# Side-chain recognition between a nanobody and a Corynebacterium DUF4258 protein

Target, a DUF4258 domain-containing protein from Corynebacterium (possibly one domain of it): MELSISPHARARMEQRGVTEQEIVETLSNPDLTRPGNKPDRTIYERNIGKIVCVVTVDQTNPLVIVSAWKKN

Starting nanobody (VHH): EVQLVESGGGLVQAGDSLRLSCTASGRTFGILAMAWFRQAPGKEREFVSVIQFLLRTTDYADSVRGRFSISADSAKNTVYLQMNSLKPEDTAVYYCAVLLLGTRRDGYGVSDMGHWGQGTQVTVSS

Computed backbone of the complex, before any changes:
């Protein structure tokens, strides 16, 4: 499984201080999964000190990453 | 739906090597990891080895560490289990399983796996 991250999404994630390693860890063993704001979106959450949130497009390979952020 | 087909099982003597294959087909998106389990007669199915594609890591049960090696050919949707220095206690049905994206887990338990193959018999005589 490989990830697909647009340059725009990558720039925003860097600006928010979310690393690719944190995204990989969140996707690999999430504490919580929930539906995103669109029917083909899923949100993965993992607490690593702060809660990392990652939004993906369902049924994609490479796995498309739409957005990521940290809560608080 | 995803389908898993194991092959490469057989009857061998102690000290021999054997290579198992597992090929995934059908709806293969969302496969986070592929694992090998085994079940000896009268025993519970137990973890043998896993390869995690996103983390790019491998792991092994202590009983096989150093003797077994897991690898993958992603172009063929296939994982392999190279089994060296086989012992009679390795006799079991070997199952391939997949861990699906989004699974919350406490390791690599039977209940954490999403789909299973039919199994392939490995018999090691003394």
């Amino acid at each position: 499984m490989e990830l697909s991250i647009s340059p725009h999404a990558r720039a925003r994630m860097e600006q928010r201080g979310v690393t690719e390693q944190e995204i990989v860890e969140t996707l690999s063993n999430p504490d919580l999964t929930r539906p995103g704001n669109k029917p083909d979106r899923t949100i993965y959450e993992r607490n690593i000190g702060k809660i990392v949130c990652v939004v993906t497009v369902d049924q994609t390979n490479p796995l498309v990453i739409v957005s990521a952020w940290k809560k608080n | 739906e995803v389908q898993l087909v194991e092959s490469g099982g057989g009857l061998v003597q102690a000290g021999d090597s054997l290579r198992l294959s597992c090929t995934a087909s059908g709806r293969t998106f969302g496969i986070l990891a592929m694992a090998w389990f085994r079940q000896a007669p009268g025993k519970e199915r137990e973890f043998v080895s896993v390869i995690q594609f996103l983390l790019r890591t491998t792991d092994y049960a202590d009983s096989v560490r150093g003797r077994f090696s897991i690898s993958a050919d992603s172009a063929k949707n296939t994982v392999y289990l190279q089994m060296n220095s086989l012992k009679p206690e390795d006799t079991a049905v070997y199952y391939c399983a997949v861990l699906l994206l989004g699974t919350r887990r406490d390791g690599y338990g039977v209940s954490d796996m999403g789909h299973w193959g039919q199994g392939t018999q490995v018999t090691v005589s003394s």

Residues are numbered sequentially along each chain, without an antibody numbering scheme. The site on the target took in helical Val24, Leu27 and Ser28, strand residues Asp31, Thr33 and Tyr44, and loop residues 1–3, 29–30, 59–61 and 63. The nanobody met it with all three of its binding loops, CDR1, CDR2 and CDR3. None of these binders was made or assayed, and every structure and effect on binding is a prediction. Each mutant was compared with the parent, the best design up to that point.

1. The first mutant had arginine in place of Gly109, a CDR3 residue with no steady contact with the target. It ranked far worse than the parent, and no reliable bound arrangement emerged. With no direct contact to lose, the cause was unclear, although a long, charged side chain may have disturbed the loop in this sequence.

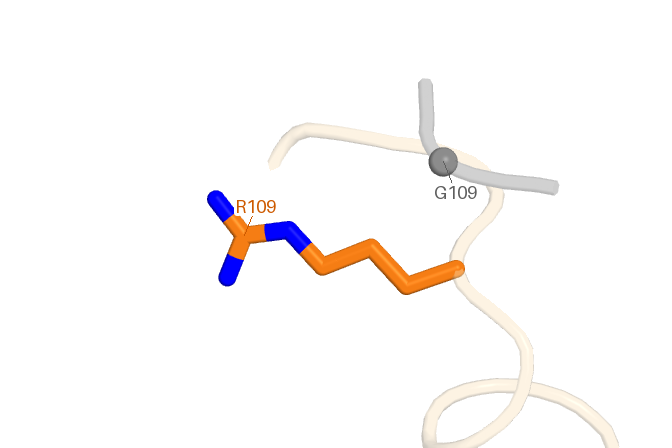
Arginine in place of binder Gly109, with no target residue near enough to draw; in the close-ups, old side chains are gray, new ones orange and target residues blue. Each close-up shows one of several predicted models, with close polar atoms joined by dashes; only those that persist from model to model count as bonds in the text.

2. Serine was put in place of Phe53 in CDR2, which only grazed the target's Met1. The predicted effect was strongly negative, and the complex could not be modelled with confidence. So slight a contact hardly explained this, and the ring may have served mainly to support the binder's own loops.

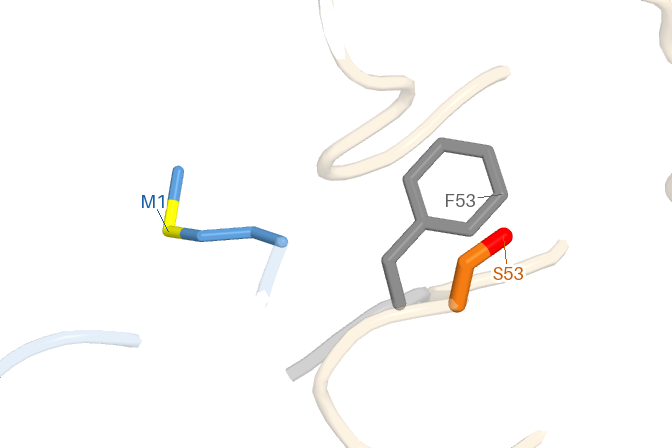
Serine in place of binder Phe53, laid onto the parent's pose, with target Met1.

3. This mutant combined phenylalanine in place of Leu54 with arginine in place of Gly102. In CDR2, Leu54 had nestled against the target's Leu3, Val24 and Leu27, while Gly102 in CDR3 had brushed its Leu27, Pro30, Thr33 and Tyr44. Predicted affinity was much lower, with no dependable placement of the binder. Both mutations added bulk close to the target, so either could have caused crowding.

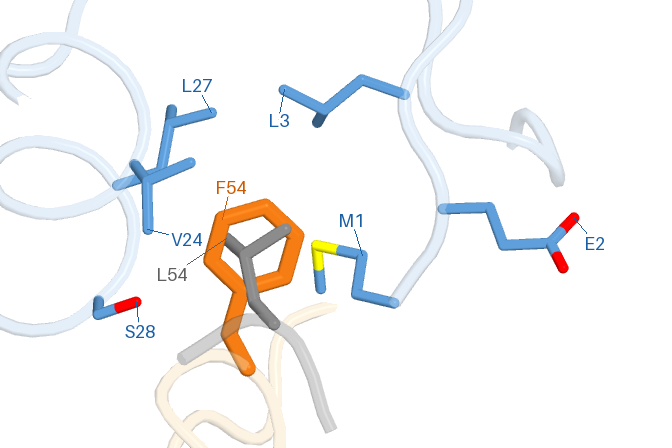
Phenylalanine in place of binder Leu54, with target Met1, Glu2, Leu3, Val24, Leu27 and Ser28.

4. Histidine was tried in place of Arg56, a CDR2 residue in marginal contact with the target's Glu2. The mutation was predicted to be tolerated, and the parent was retained. His56 made no lasting contact, which suggested that touching Glu2 contributed little at this stage.

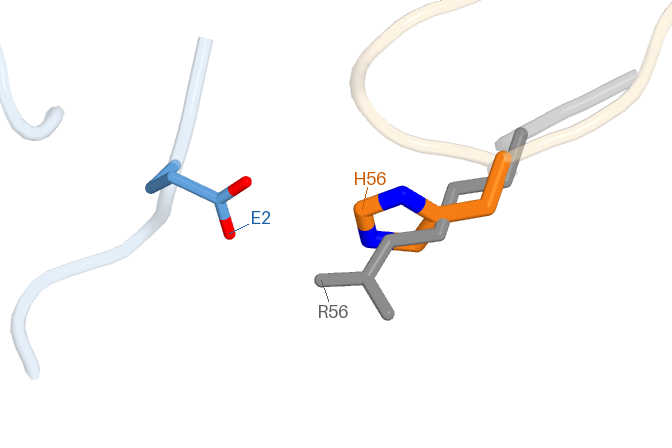
Histidine in place of binder Arg56, with target Glu2.

5. Threonine was introduced in place of Arg104, which lay in CDR3 against the target's Asp31. The mutant ranked about level with the parent and was not kept. Thr104 formed a hydrogen bond to the backbone of target Pro30, and binder Gln52 gained one to target Ser28. These polar contacts may have offset the loss of the arginine.

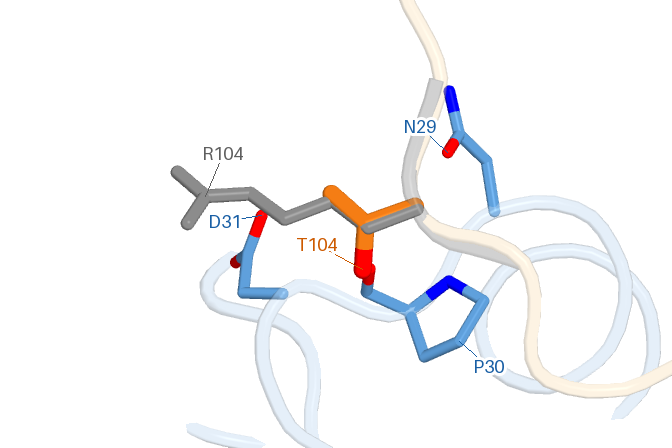
Threonine in place of binder Arg104, with target Asn29, Pro30 and Asp31.

6. Tyrosine in place of Ile31 was paired with isoleucine in place of Leu54. Ile31, in CDR1, had only skimmed the target's Met1, whereas Leu54 had rested on its Leu3, Val24 and Leu27. The pair was predicted to be severely damaging and left the binding geometry uncertain. Isoleucine branches nearer the backbone than leucine and may have fitted this patch poorly, but the larger tyrosine could also have been responsible.

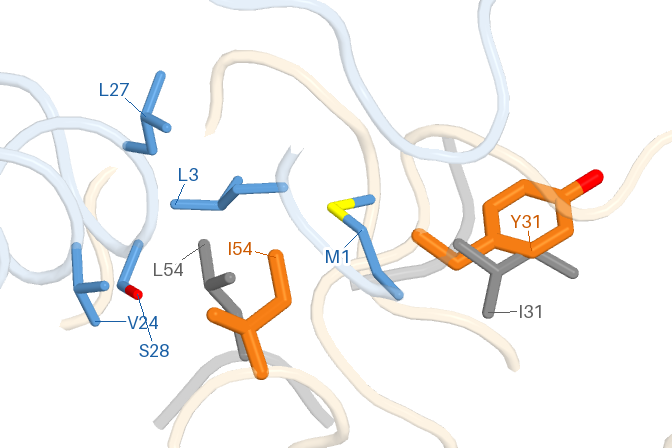
Isoleucine in place of binder Leu54 and tyrosine in place of Ile31, laid onto the parent's pose, with target Met1, Leu3, Val24, Leu27 and Ser28.

7. The next mutation was valine in place of Leu101, the CDR3 side chain lying against the target's Leu27, Tyr44 and Leu63. This mutant ranked far lower, and no convincing complex was obtained. Valine is nonpolar but shorter than leucine, and it probably could not reach across this hydrophobic surface.

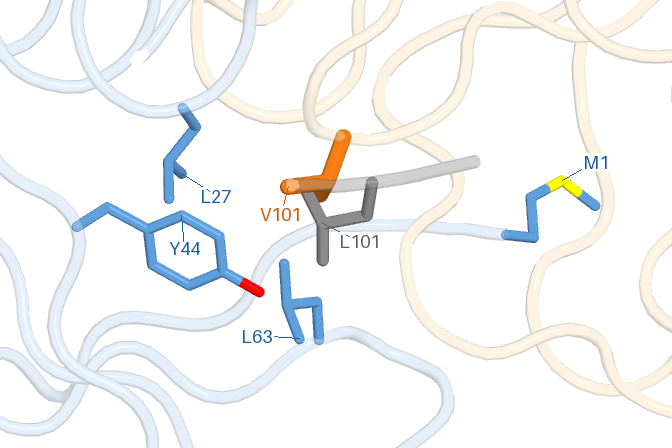
Valine in place of binder Leu101, with target Met1, Leu27, Tyr44 and Leu63.

8. Leucine was placed at binder position 53, where phenylalanine lightly touched the target's Met1. Predicted affinity fell sharply, and the binder found no well-defined position. Since neither serine nor leucine could stand in, the position seemed to need the size or flat shape of the ring as well as its hydrophobicity.

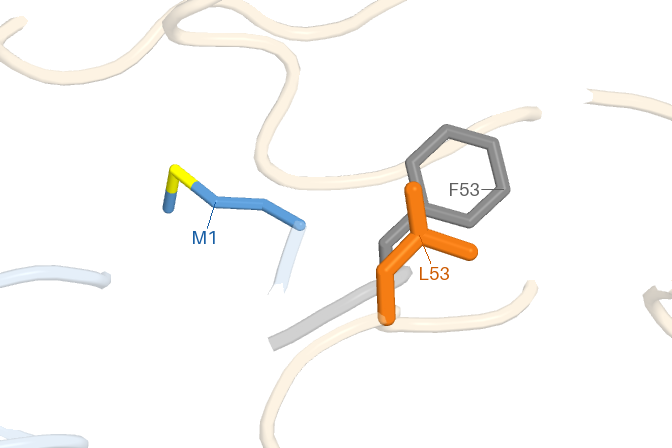
Leucine in place of binder Phe53, with target Met1.

9. Threonine in place of Phe29 came together with phenylalanine in place of Leu55. Phe29 in CDR1 had leaned on the target's Gln59, and Leu55 in CDR2 on its Val24 and Ser28. The mutant ranked much worse and gave no trustworthy model of the complex. Loss of the ring at the target's loop, added bulk against its helix, or both might have accounted for this.

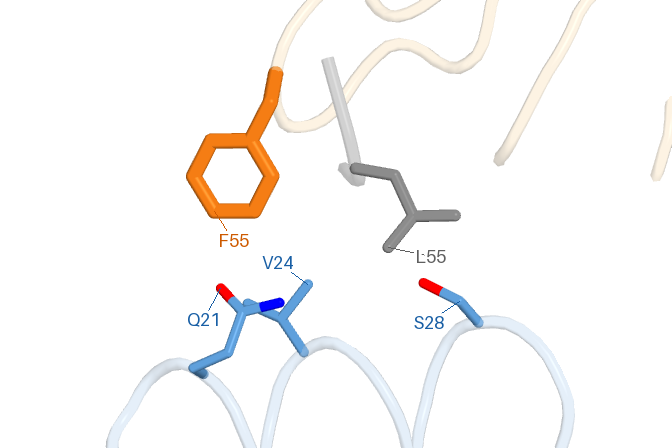
Phenylalanine in place of binder Leu55, laid onto the parent's pose, with target Gln21, Val24 and Ser28.

10. Valine in place of Leu54 shortened the binder side chain that covered the target's Leu3, Val24 and Leu27. The predicted effect was large and negative, and the mode of binding was unresolved. Made alone, this mutation showed the sensitivity of position 54, where leucine's length and branching probably matched the surface.

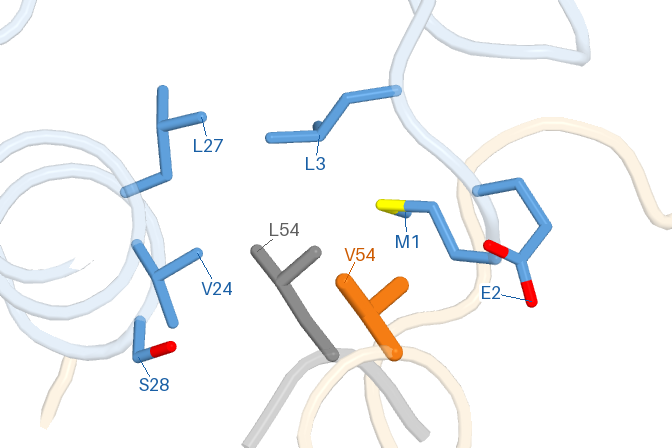
Valine in place of binder Leu54, laid onto the parent's pose, with target Met1, Glu2, Leu3, Val24, Leu27 and Ser28.

11. Glycine in place of Arg56 removed the binder side chain that grazed the target's Glu2. This was predicted to be highly damaging, with no credible docked structure. Histidine had been tolerated without a steady contact, so the loss of Glu2 was an unlikely cause. More plausibly, glycine made CDR2 too flexible.

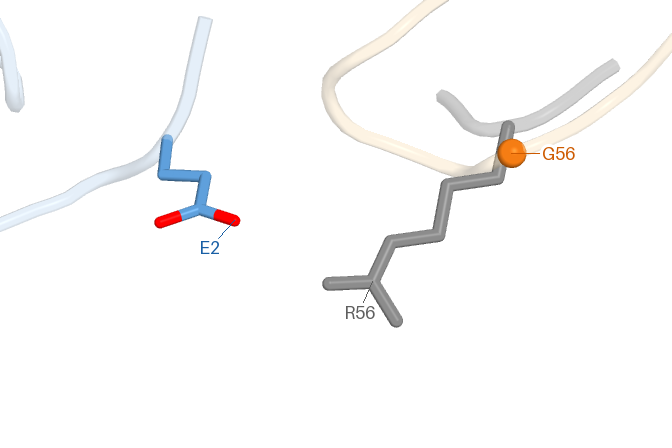
Glycine in place of binder Arg56, with target Glu2.

12. Alanine was put in place of Gly114, a CDR3 residue that had no regular contact with the target. The mutant ranked better and became the parent. Ala114 also stayed clear of the target, but binder Phe29 now reached target Thr60, and binder Gln52 hydrogen-bonded to target Ser28. The benefit was presumably indirect, since alanine restricts the backbone and may have steadied the base of CDR3.

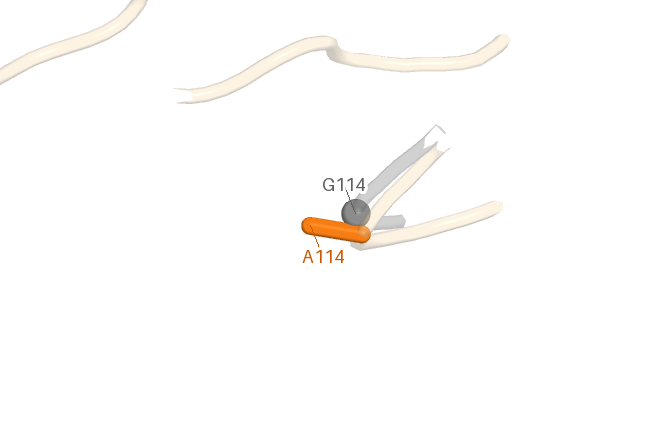
Alanine in place of binder Gly114, with no target residue near enough to draw.

13. This mutant carried alanine in place of Leu55 and methionine in place of Leu101. The first leucine had contacted the target's Val24 and Ser28, and the second its Leu27, Tyr44 and Leu63. Predicted affinity was essentially unchanged, and the parent stood. Ala55 scarcely reached its former partners, while Met101 kept those of leucine and added target Met1. Binder Phe53 also gained a main-chain hydrogen bond with Met1. Methionine apparently had the reach that valine lacked, although a gain at one position could have masked a loss at the other.

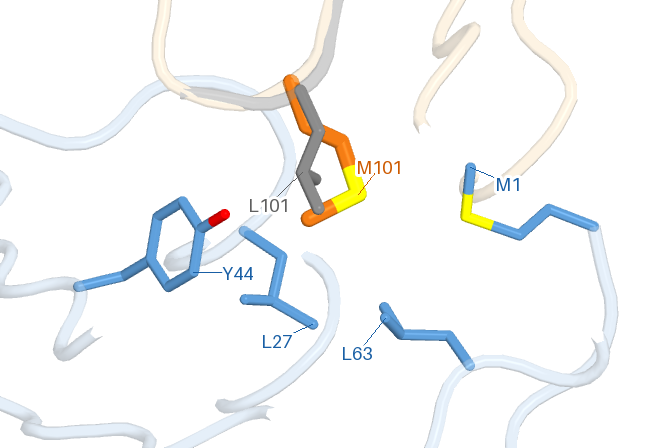
Methionine in place of binder Leu101, with target Met1, Leu27, Tyr44 and Leu63.

14. Asparagine in place of Gln52 was combined with arginine in place of Gly109. Gln52 in CDR2 had hydrogen-bonded to the target's Ser28, and Gly109 had made no stable contact. The combination was predicted to be advantageous, and both mutations passed into the new parent. The shorter Asn52 only brushed Ser28, and Arg109 remained off the target. Target Ser28 instead gained a hydrogen bond from binder Arg105 and packing from binder Leu54, while the backbones of binder Phe53 and target Met1 became hydrogen-bonded. Binder Leu55 lost its packing on target Val24, and binder Arg104 lost a hydrogen bond to the backbone of target Asp31. The shorter amide may have let the loops resettle around Ser28, but neither mutation could be credited alone. Arg109 had ranked far worse in the starting sequence, so its effect seemed to depend on Asn52, Ala114 or both.

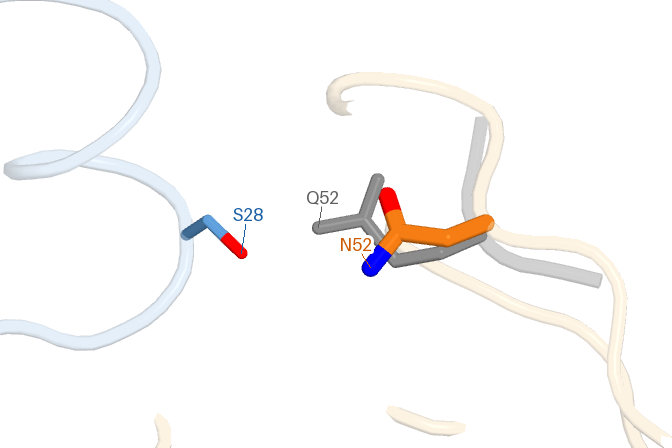
Asparagine in place of binder Gln52, with target Ser28.

15. Serine in place of Leu32 accompanied tyrosine in place of Arg104. Leu32 in CDR1 had pressed against the target's Ser28, and Arg104 now lay loosely by its Asn29, Pro30 and Asp31. The mutant ranked lower and was set aside. Ser32 made only glancing contact with target Met1. The backbones of binder Tyr104 and Thr103 hydrogen-bonded to that of target Ser28, and binder Gly102 paired likewise with target Leu27. Binder Arg105 traded its bonds to Ser28 for one to target Asn29, and binder Leu54 slipped off target Leu3. The new bonds apparently did not repay the lost packing and Arg105 contacts, whichever mutation caused the shift.

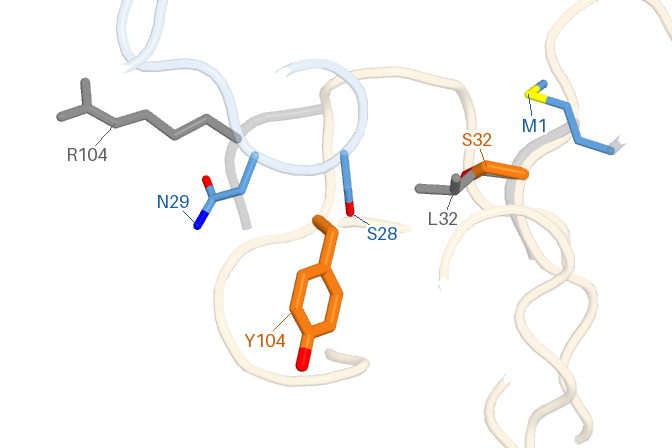
Tyrosine in place of binder Arg104 and serine in place of Leu32, with the parent laid onto the new pose and target Met1, Ser28 and Asn29 drawn.

16. Phenylalanine in place of Leu54 was now tried alone, in a parent whose leucine touched the target's Met1, Leu3, Val24, Leu27 and Ser28. Predicted affinity was far lower. The ring touched the same residues, and binder Leu32 gained contact with target Met1, but the main-chain hydrogen bond between binder Phe53 and Met1 disappeared. The ring was probably too bulky to sit there without displacing its neighbours. Together with the valine mutant, this pointed to a narrow preference for size and shape.

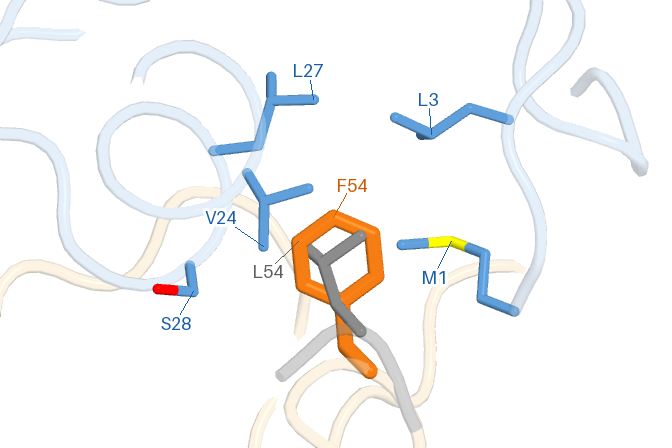
Phenylalanine in place of binder Leu54, with target Met1, Leu3, Val24, Leu27 and Ser28.

17. Arginine in place of Asp106 reversed the charge of a CDR3 residue that had no persistent contact with the target. The predicted effect was neutral, and the parent was kept. Arg106 made no steady contact either, consistent with a position outside the interface.

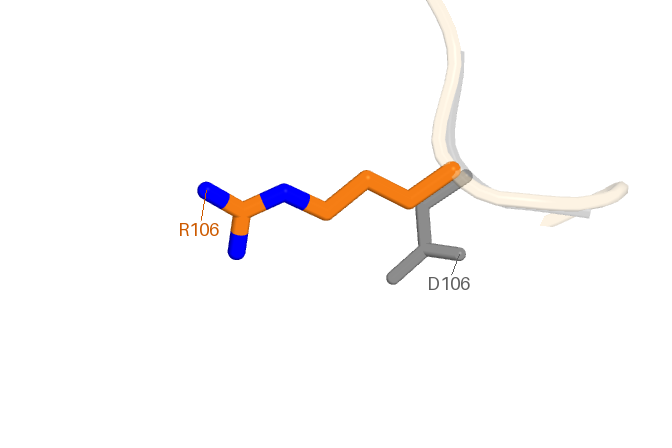
Arginine in place of binder Asp106, with no target residue near enough to draw.

The best design overall was mutant 14, with asparagine in place of Gln52, arginine in place of Gly109 and alanine in place of Gly114. It ranked far better than the starting nanobody, and its interface was predicted with moderate confidence.

Final sequence: EVQLVESGGGLVQAGDSLRLSCTASGRTFGILAMAWFRQAPGKEREFVSVINFLLRTTDYADSVRGRFSISADSAKNTVYLQMNSLKPEDTAVYYCAVLLLGTRRDGYRVSDMAHWGQGTQVTVSS

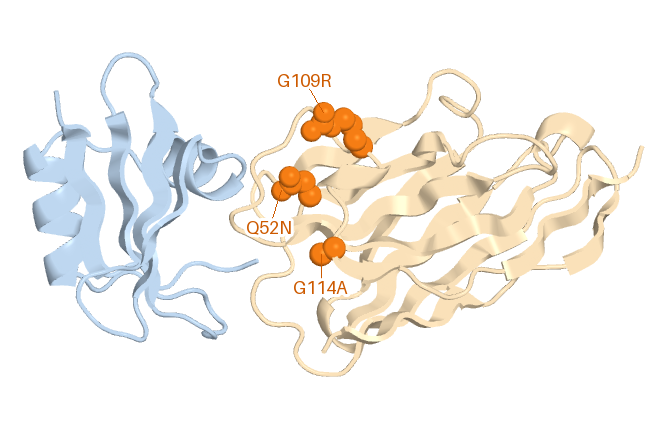
The whole final complex, with the target pale blue, the binder pale orange and the side chains that differ from the start as orange spheres.

For this target, the predictions favored nonpolar side chains of the right size and shape. Binder position 54 called for leucine over the target's Met1, Leu3, Val24, Leu27 and Ser28. Position 101 suited leucine, or possibly methionine, long enough to span the target's Leu27, Tyr44 and Leu63. Position 53 called for phenylalanine, with its backbone bonded to target Met1. Binder Phe29 lay on the target's Gln59, Thr60 and Asn61, and binder Leu32 and Leu55 on its Ser28, though these positions were changed only in double mutants.

Polar contacts completed the modelled interface. Binder Arg105 hydrogen-bonded to target Ser28 and Asn29, binder Arg27 to target Gln59, and the backbone of binder Gly102 to target Thr33. Binder Arg56 formed a salt bridge with target Glu2, although histidine had been tolerated there earlier. The predictions also favored alanine at binder position 114 and, with it, Asn52 and Arg109 as a pair, all of which probably acted through loop shape. They weighed against valine or phenylalanine at 54, valine at 101, serine or leucine at 53, glycine at 56, and arginine at 109 on its own.